An arginine, set in a helix between a leucine and an alanine, is the most distinctive residue on the surface considered here, since its long side chain offers both a positive charge and a stretch of hydrocarbon. It belongs to a flagellar operon protein of the TIGR03826 family from Pectinatus, and the sequence used may represent one domain of that protein.

Target sequence: MANKMRNCPECGKIFIDTGAGMCNDCLRKEEQYEVVVCSYLRDNPGSTIKQIYENTGVKEKTIMRMLRAGRFVGKGEINYPCERCGKMIKEGRYCNKCAQELKADIKKIKDTMNQRKQAKENQGKGSIKSRGMYLK

The starting design was an 86-residue minibinder with this sequence: QSKKLRKIAREAEKIFKKLLKNPGGPPYGILPPPKGASKEERALYRVYDFLMNELYKKKRTKKSVEYYYKEYLYYKKEIEELAKSQ

Modelled complex:
Amino acid sequence: MANKMRNCPECGKIFIDTGAGMCNDCLRKEEQYEVVVCSYLRDNPGSTIKQIYENTGVKEKTIMRMLRAGRFVGKGEINYPCERCGKMIKEGRYCNKCAQELKADIKKIKDTMNQRKQAKENQGKGSIKSRGMYLK
Amino acid sequence: QSKKLRKIAREAEKIFKKLLKNPGGPPYGILPPPKGASKEERALYRVYDFLMNELYKKKRTKKSVEYYYKEYLYYKKEIEELAKSQ
Repeated sequence: MANKMRNCPECGKIFIDTGAGMCNDCLRKEEQYEVVVCSYLRDNPGSTIKQIYENTGVKEKTIMRMLRAGRFVGKGEINYPCERCGKMIKEGRYCNKCAQELKADIKKIKDTMNQRKQAKENQGKGSIKSRGMYLK
Repeated sequence: QSKKLRKIAREAEKIFKKLLKNPGGPPYGILPPPKGASKEERALYRVYDFLMNELYKKKRTKKSVEYYYKEYLYYKKEIEELAKSQ
């Protein structure tokens, strides 16, 4: 048998994993949760994860996991926290400020790398020049 | 330090490879480095985080995932060189 017996990561039950990664009961529940949450968001765009939980019974952790998996893309607007600072956002992973800070950090990393490469290149060219000849 | 840097790199590359196979799949995070992590570990994490955020903002295609994966590999190589010189 090529099938794997393992514990379902969602409910803990032993199941035969044919590639789904969770048992059939949890797969069914997840589809039900998506229908319920999307139906709520149709009537209540811009709801927070807490509001969705309070009005649907779908747990906040489940909503967040489904949000991160892209299950709600194009189906409803959720108001949720920036992954870095907690400011409420409606798209992406970071608010504008945190995204700008991350971009600035990348610029610093790039500048450091360029300065190191320039120093190594200058050492090599200086060594060649001190011999008094370019090979090109 | 190089073991921890390679662990971050392996996790990041697994995720890029998943997105190359399914560009419309969910964006995946990796665990941030712990307190006390080296500058190189934090830099590699921040590069990965930035590139995923850019991918997350736009409709993903195989070409866009390939573009950002090439960007990631460039930074990874440069950060690994910085780690060797410390």

All structures and changes in binding described here were predicted by computer, and none was measured at the bench. Each mutant carried one replacement and was compared with the running best. At first that was the starting design, which could not be placed on the target with confidence.

Leu82 to Ile, in the binder's third helix, was predicted to be neutral. The replacement moved the branch of a hydrophobic side chain closer to the backbone. Neither version had a reliable pose, so there were no contacts to compare, and Leu82 stayed.

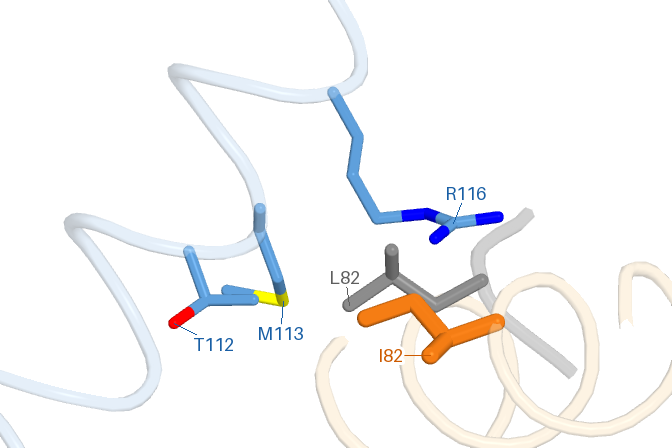
Leu82 to Ile near target Thr112, Met113 and Arg116, with the old side chain in gray, the new one in orange and target residues in blue. Here and below, any dashes link polar atoms that lie close in one sampled model; the text counts only contacts that most of the models share.

Glu81 to Phe, one residue earlier in the same helix, ranked worse. It exchanged a soluble, helix-friendly acid for a greasy ring. The placement was uncertain both before and after, leaving no interaction to blame, and the starting design remained the running best.

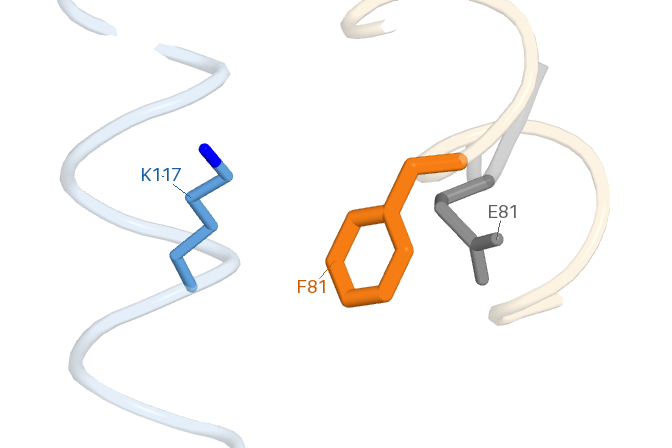
Glu81 to Phe, shown with target Lys117.

Tyr56 to Phe, in the second helix, was predicted to improve binding. With the hydroxyl gone, the binder took up a defined pose in which Phe56 lay against target Gly92. Glycine leaves its backbone exposed for a flat ring to approach, and a hydroxyl may have been costly to bury there, although the tyrosine had no trustworthy pose for comparison. This mutant became the running best.

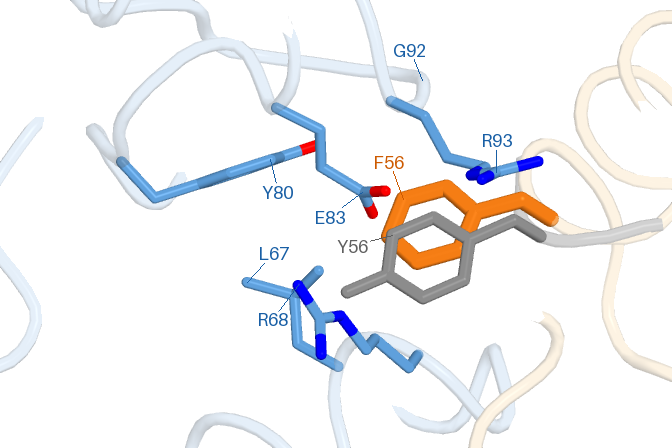
Tyr56 to Phe among target Leu67, Arg68, Gly92 and Arg93, with the old binder laid onto the new pose.

Leu51 to Tyr, also in the second helix, came out behind in the prediction. The leucine had made no consistent contact with the target, yet with tyrosine the pose became uncertain again. The larger, more polar ring may have disturbed the binder's own packing. Leu51 was retained.

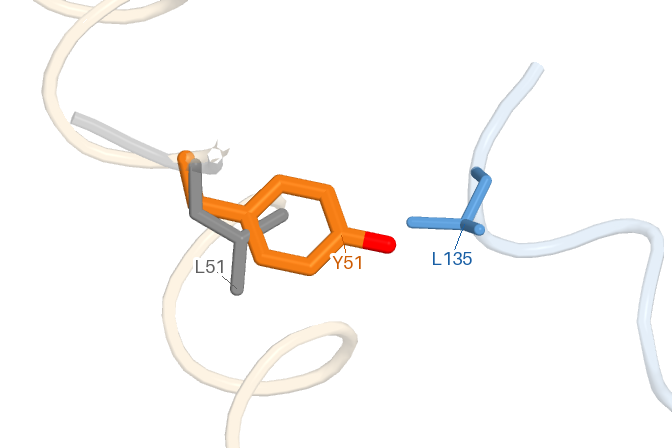
Leu51 to Tyr near target Leu135, with the mutant laid onto the earlier design's pose.

Pro27 to Leu, in the loop between the first two helices, was expected to enhance affinity. The proline had not engaged the target in any lasting way, and the leucine only grazed target Arg68. More happened elsewhere: binder Arg60 gained a hydrogen bond to the backbone of target Ala69, and binder Tyr74 settled against target Met113, while binder Val47 lost its contact with target Ile106. The benefit therefore seemed to come from a small adjustment across the interface. Leu27 was carried forward.

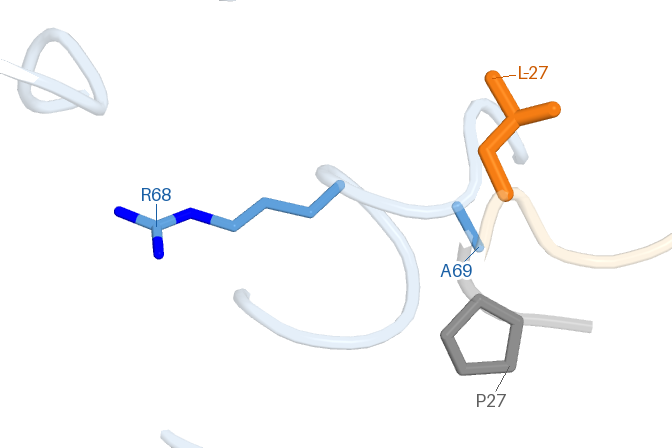
Pro27 to Leu beside target Arg68 and Ala69, with the old binder laid onto the new pose.

Lys59 to Arg, in the loop after the second helix, left the prediction essentially unchanged. The positive charge was conserved and neither side chain held on to the target, so the lysine stayed.

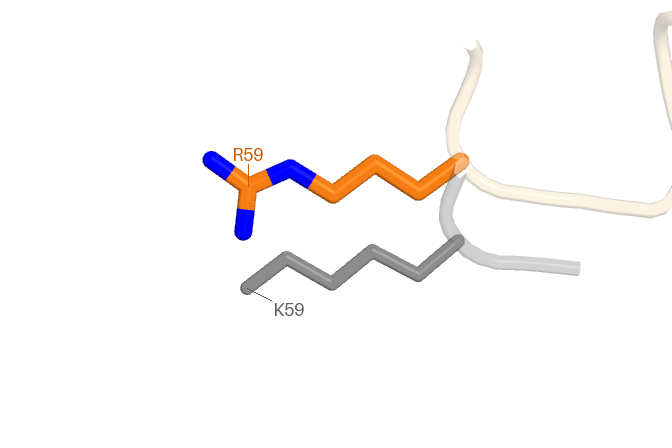
Lys59 to Arg, with no target residue close enough to be drawn.

Asn53 to Ser, in the second helix, ranked about the same as the running best. Both side chains rested against target Tyr94, which suggested that a smaller polar residue could serve beside that ring and that the amide was dispensable. With nothing gained, Asn53 was kept.

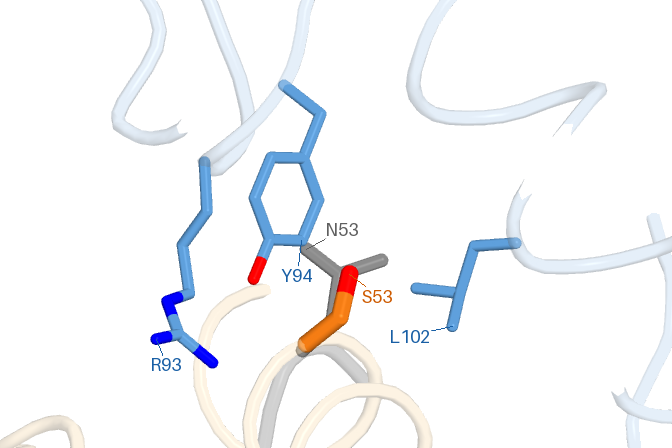
Asn53 to Ser, shown with target Arg93, Tyr94 and Leu102.

Lys4 to Ser, near the start of the first helix, made no appreciable difference to predicted binding. Neither residue had a persistent partner on the target, so the lost charge apparently mattered little. The replacement was not adopted.

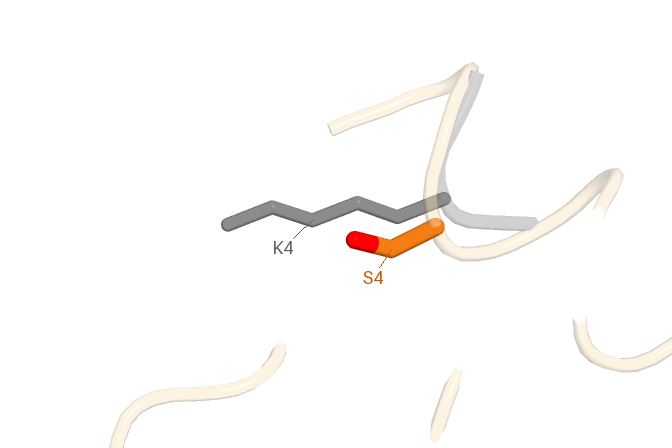
Lys4 to Ser, with the old binder laid onto the new pose and no target residue near enough to show.

Met52 to Phe, in the second helix, was predicted to be strongly deleterious. The methionine had only brushed target Arg93, but the mutant no longer docked convincingly. A flexible, unbranched chain can bend into a space that a rigid ring cannot, so crowding within the binder or at the edge of the interface was a plausible cause. Met52 remained.

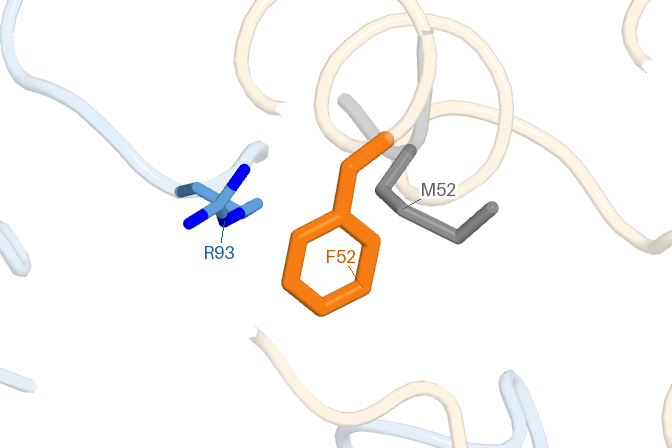
Met52 to Phe next to target Arg93.

Tyr74 to Leu, in the third helix, was expected to reduce affinity. The tyrosine had done two jobs, leaning on target Met113 and hydrogen bonding to target Lys117. Leucine is shorter and has no polar tip, and it kept neither interaction. Hydrophobicity alone was evidently insufficient here, and the tyrosine was retained.

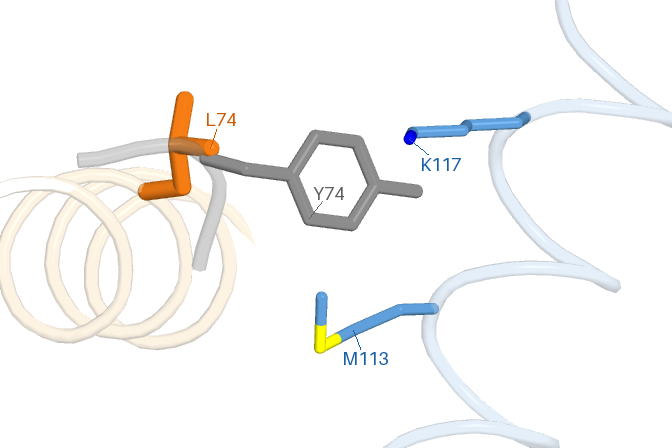
Tyr74 to Leu, shown with target Met113 and Lys117.

Phe50 to Val, in the second helix, ranked far worse. The phenyl ring had packed against target Leu102 and Ile106, a hydrophobic patch formed by successive turns of one helix. With valine, no dependable pose was found. The short, branched side chain probably could not reach the patch, and it is also less comfortable in a helix. Phe50 stayed in place.

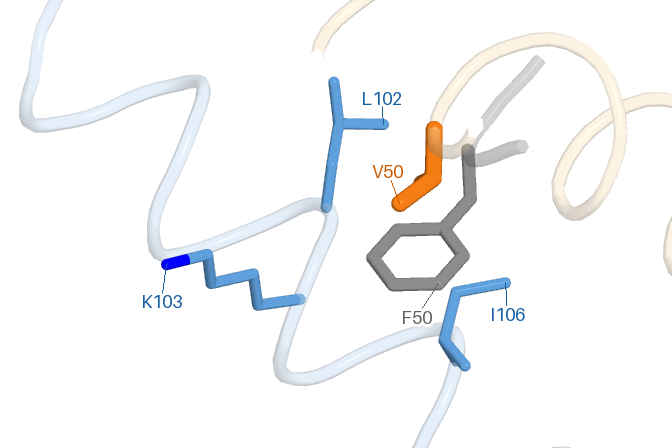
Phe50 to Val facing target Leu102, Lys103 and Ile106.

Asn53 to Gly, a second replacement at this helical position, was predicted to impair binding severely. The asparagine had lain against target Tyr94, whereas the glycine mutant lost its defined placement altogether. Since serine had been tolerated, the requirement seemed to be for at least a small side chain, either to meet the ring or to keep the helix from loosening. Asn53 was again kept.

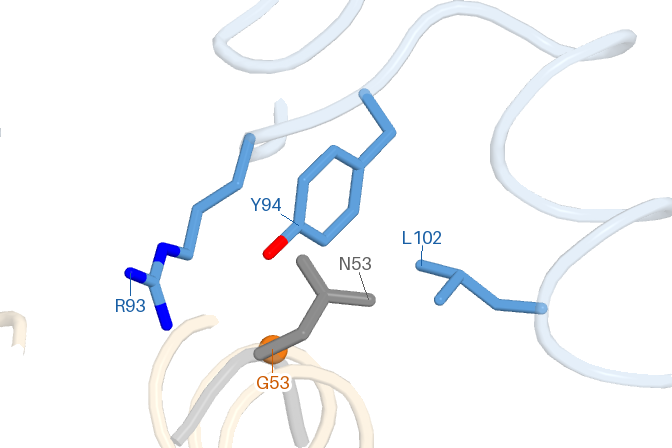
Asn53 to Gly, shown with target Arg93, Tyr94 and Leu102.

Gly29 to Pro, in the loop carrying Leu27, came out ahead in the prediction. The glycine had no steady partner, and the proline made only glancing contact with target Arg68, Glu83 and Arg93. Nearby, however, binder Pro26 came to rest on Arg68, and Leu27 formed a backbone-to-backbone hydrogen bond with it. Proline restricts the chain and may have held the loop in a shape suited to that arginine. Although binder Asp49 lost its packing against target Tyr94, this mutant became the running best.

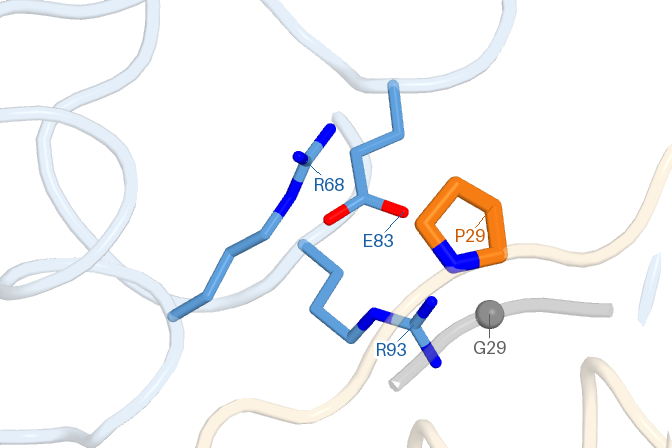
Gly29 to Pro among target Arg68, Glu83 and Arg93.

Ser85 to Glu, at the end of the third helix, was predicted to have little effect. The serine had just reached target Arg116; the glutamate formed a salt bridge with it, and binder Asp49 regained its contact with target Tyr94. An ion pair near a chain end is probably exposed to water and may contribute little, however attractive it looks. Ser85 was retained.

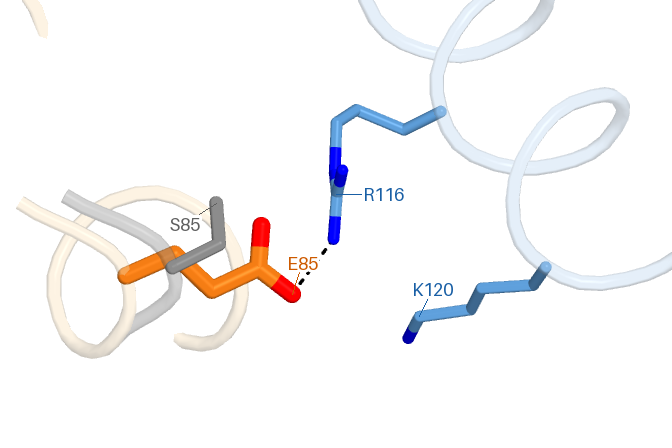
Ser85 to Glu near target Arg116 and Lys120.

Ile30 to Glu, next to the new proline in the loop, was expected to reduce affinity sharply. The isoleucine had made no regular target contact. The glutamate packed against target Arg68 and formed a salt bridge with it, but also came close to the like charge of target Glu83, and the pose shifted.

Along the binder's second helix, Val47 picked up target Ile106, Asp49 picked up target Tyr94, and Asn53 hydrogen bonded to the backbone of target Arg93. In the loop, however, Pro26 lost its packing on Arg68 and Leu27 lost its backbone hydrogen bond to it. Repulsion and the displaced loop probably outweighed the gains, and Ile30 stayed.

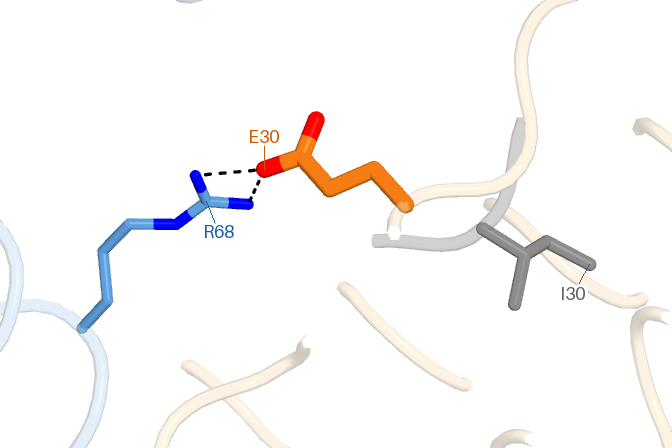
Ile30 to Glu beside target Arg68.

Arg46 to Tyr, in the second helix, fell far behind in the prediction. The arginine had packed against target Leu102 and formed a salt bridge with target Asp105, despite lying near the positive charge of target Arg84. The tyrosine mutant could not be positioned reliably. Its stiff, neutral ring presumably could not stand in for a flexible stem ending in a charge, so Arg46 was kept.

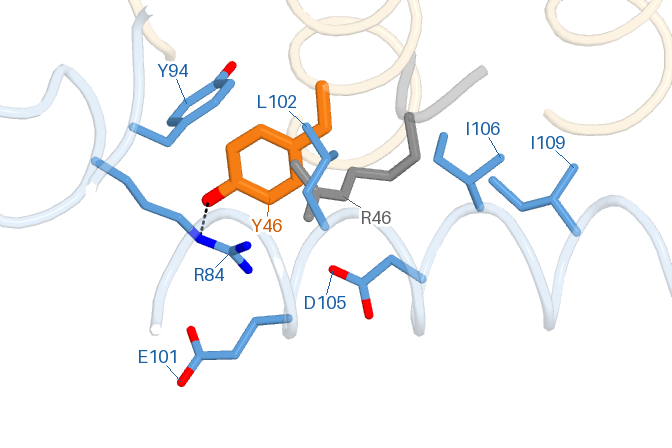
Arg46 to Tyr, shown with target Arg84, Leu102 and Asp105.

Glu78 to Lys, in the third helix, was predicted to impair binding. The glutamate had packed against target Met113 and paired with target Arg116. Lysine preserved the packing but lost the salt bridge and brought a positive charge close to target Lys117, while binder Leu82 came away from target Thr112. This basic stretch of the target appeared to prefer an acid opposite it, and Glu78 remained.

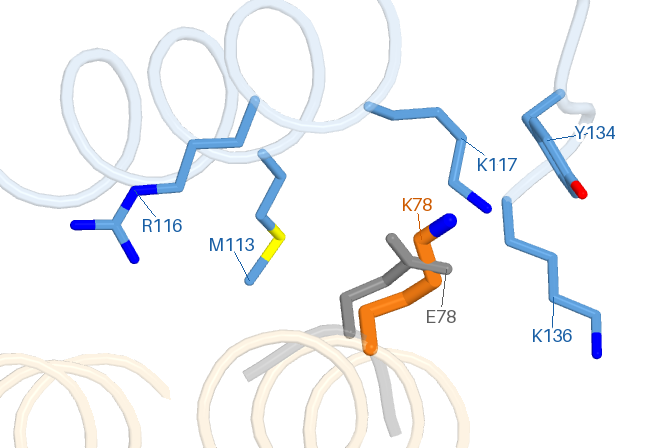
Glu78 to Lys facing target Met113, Arg116 and Lys117.

Gly25 to Leu, in the loop just before Pro26, was predicted to improve binding greatly. Like the glycine, the leucine only skimmed target Arg68 and Ala69, so its own contacts did not explain the result. Around it, binder Pro26 gained packing against Ala69, the backbone of Leu27 gained a hydrogen bond to Arg68, and the backbone of Asp49 gained one to target Arg93. Binder Arg60 gave up its bond to the Ala69 backbone. Replacing a flexible glycine may again have steadied the loop, and Leu25 was adopted.

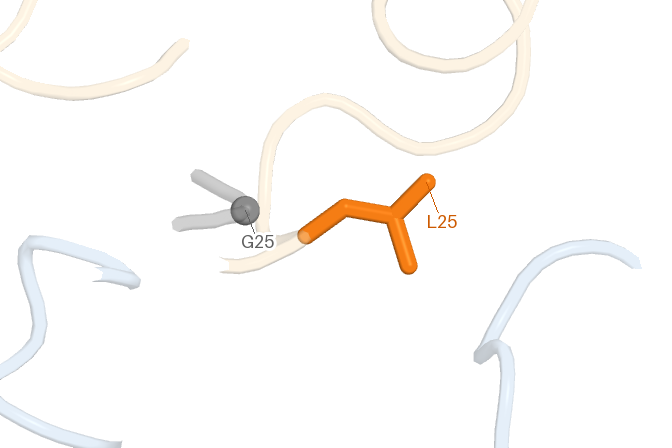
Gly25 to Leu, with no target residue within drawing distance.

That mutant was the best design overall. It combined Tyr56 to Phe, Pro27 to Leu, Gly29 to Pro and Gly25 to Leu, ranked far better than the start, and had a confidently predicted interface.

Final sequence: QSKKLRKIAREAEKIFKKLLKNPGLPLYPILPPPKGASKEERALYRVYDFLMNELFKKKRTKKSVEYYYKEYLYYKKEIEELAKSQ

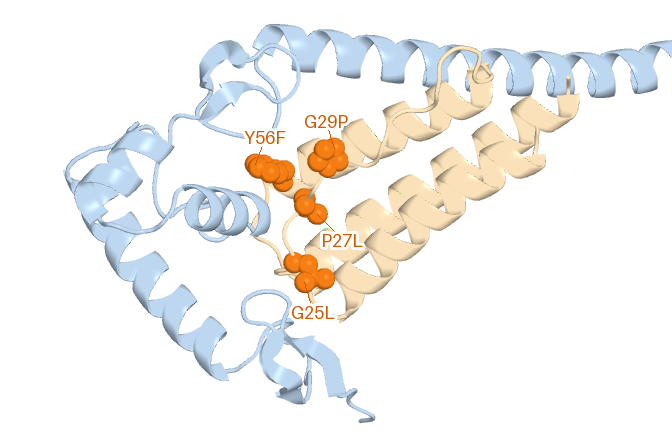
The whole final complex, with the target in pale blue, the binder in pale orange and the side chains that differ from the start as orange spheres.

Around target Arg68 and Ala69, the predictions favored a binder loop that offered backbone hydrogen bonds and close packing, with Pro26, Leu27 and Tyr28 against the arginine and binder Arg60 bonding to its backbone. Leucine at 25 and proline at 29 were preferred to glycine, probably for the shape they gave the loop.

On the binder's second helix, they favored a large hydrophobic residue at 50 for target Leu102 and Ile106, and a phenylalanine at 56, which ended up against target Leu67, Arg68, Gly92 and Arg93. Position 46 was best served by arginine, reaching target Asp105, and position 53 by a small polar side chain beside target Tyr94. Binder Asp49 engaged both Arg93 and Tyr94 in the final model, though it was never varied. On the third helix, the preference was for tyrosine at 74 and an acid at 78, facing target Met113, Arg116 and Lys117.

The predictions argued against aromatic rings at binder positions 46, 51, 52 and 81, a short side chain at 50, glycine at 53, leucine at 74 and a positive charge at 78. Nor did they reward added salt bridges as such: the one from position 85 brought no benefit, and the one from position 30 came with a disrupted loop and a much poorer predicted outcome.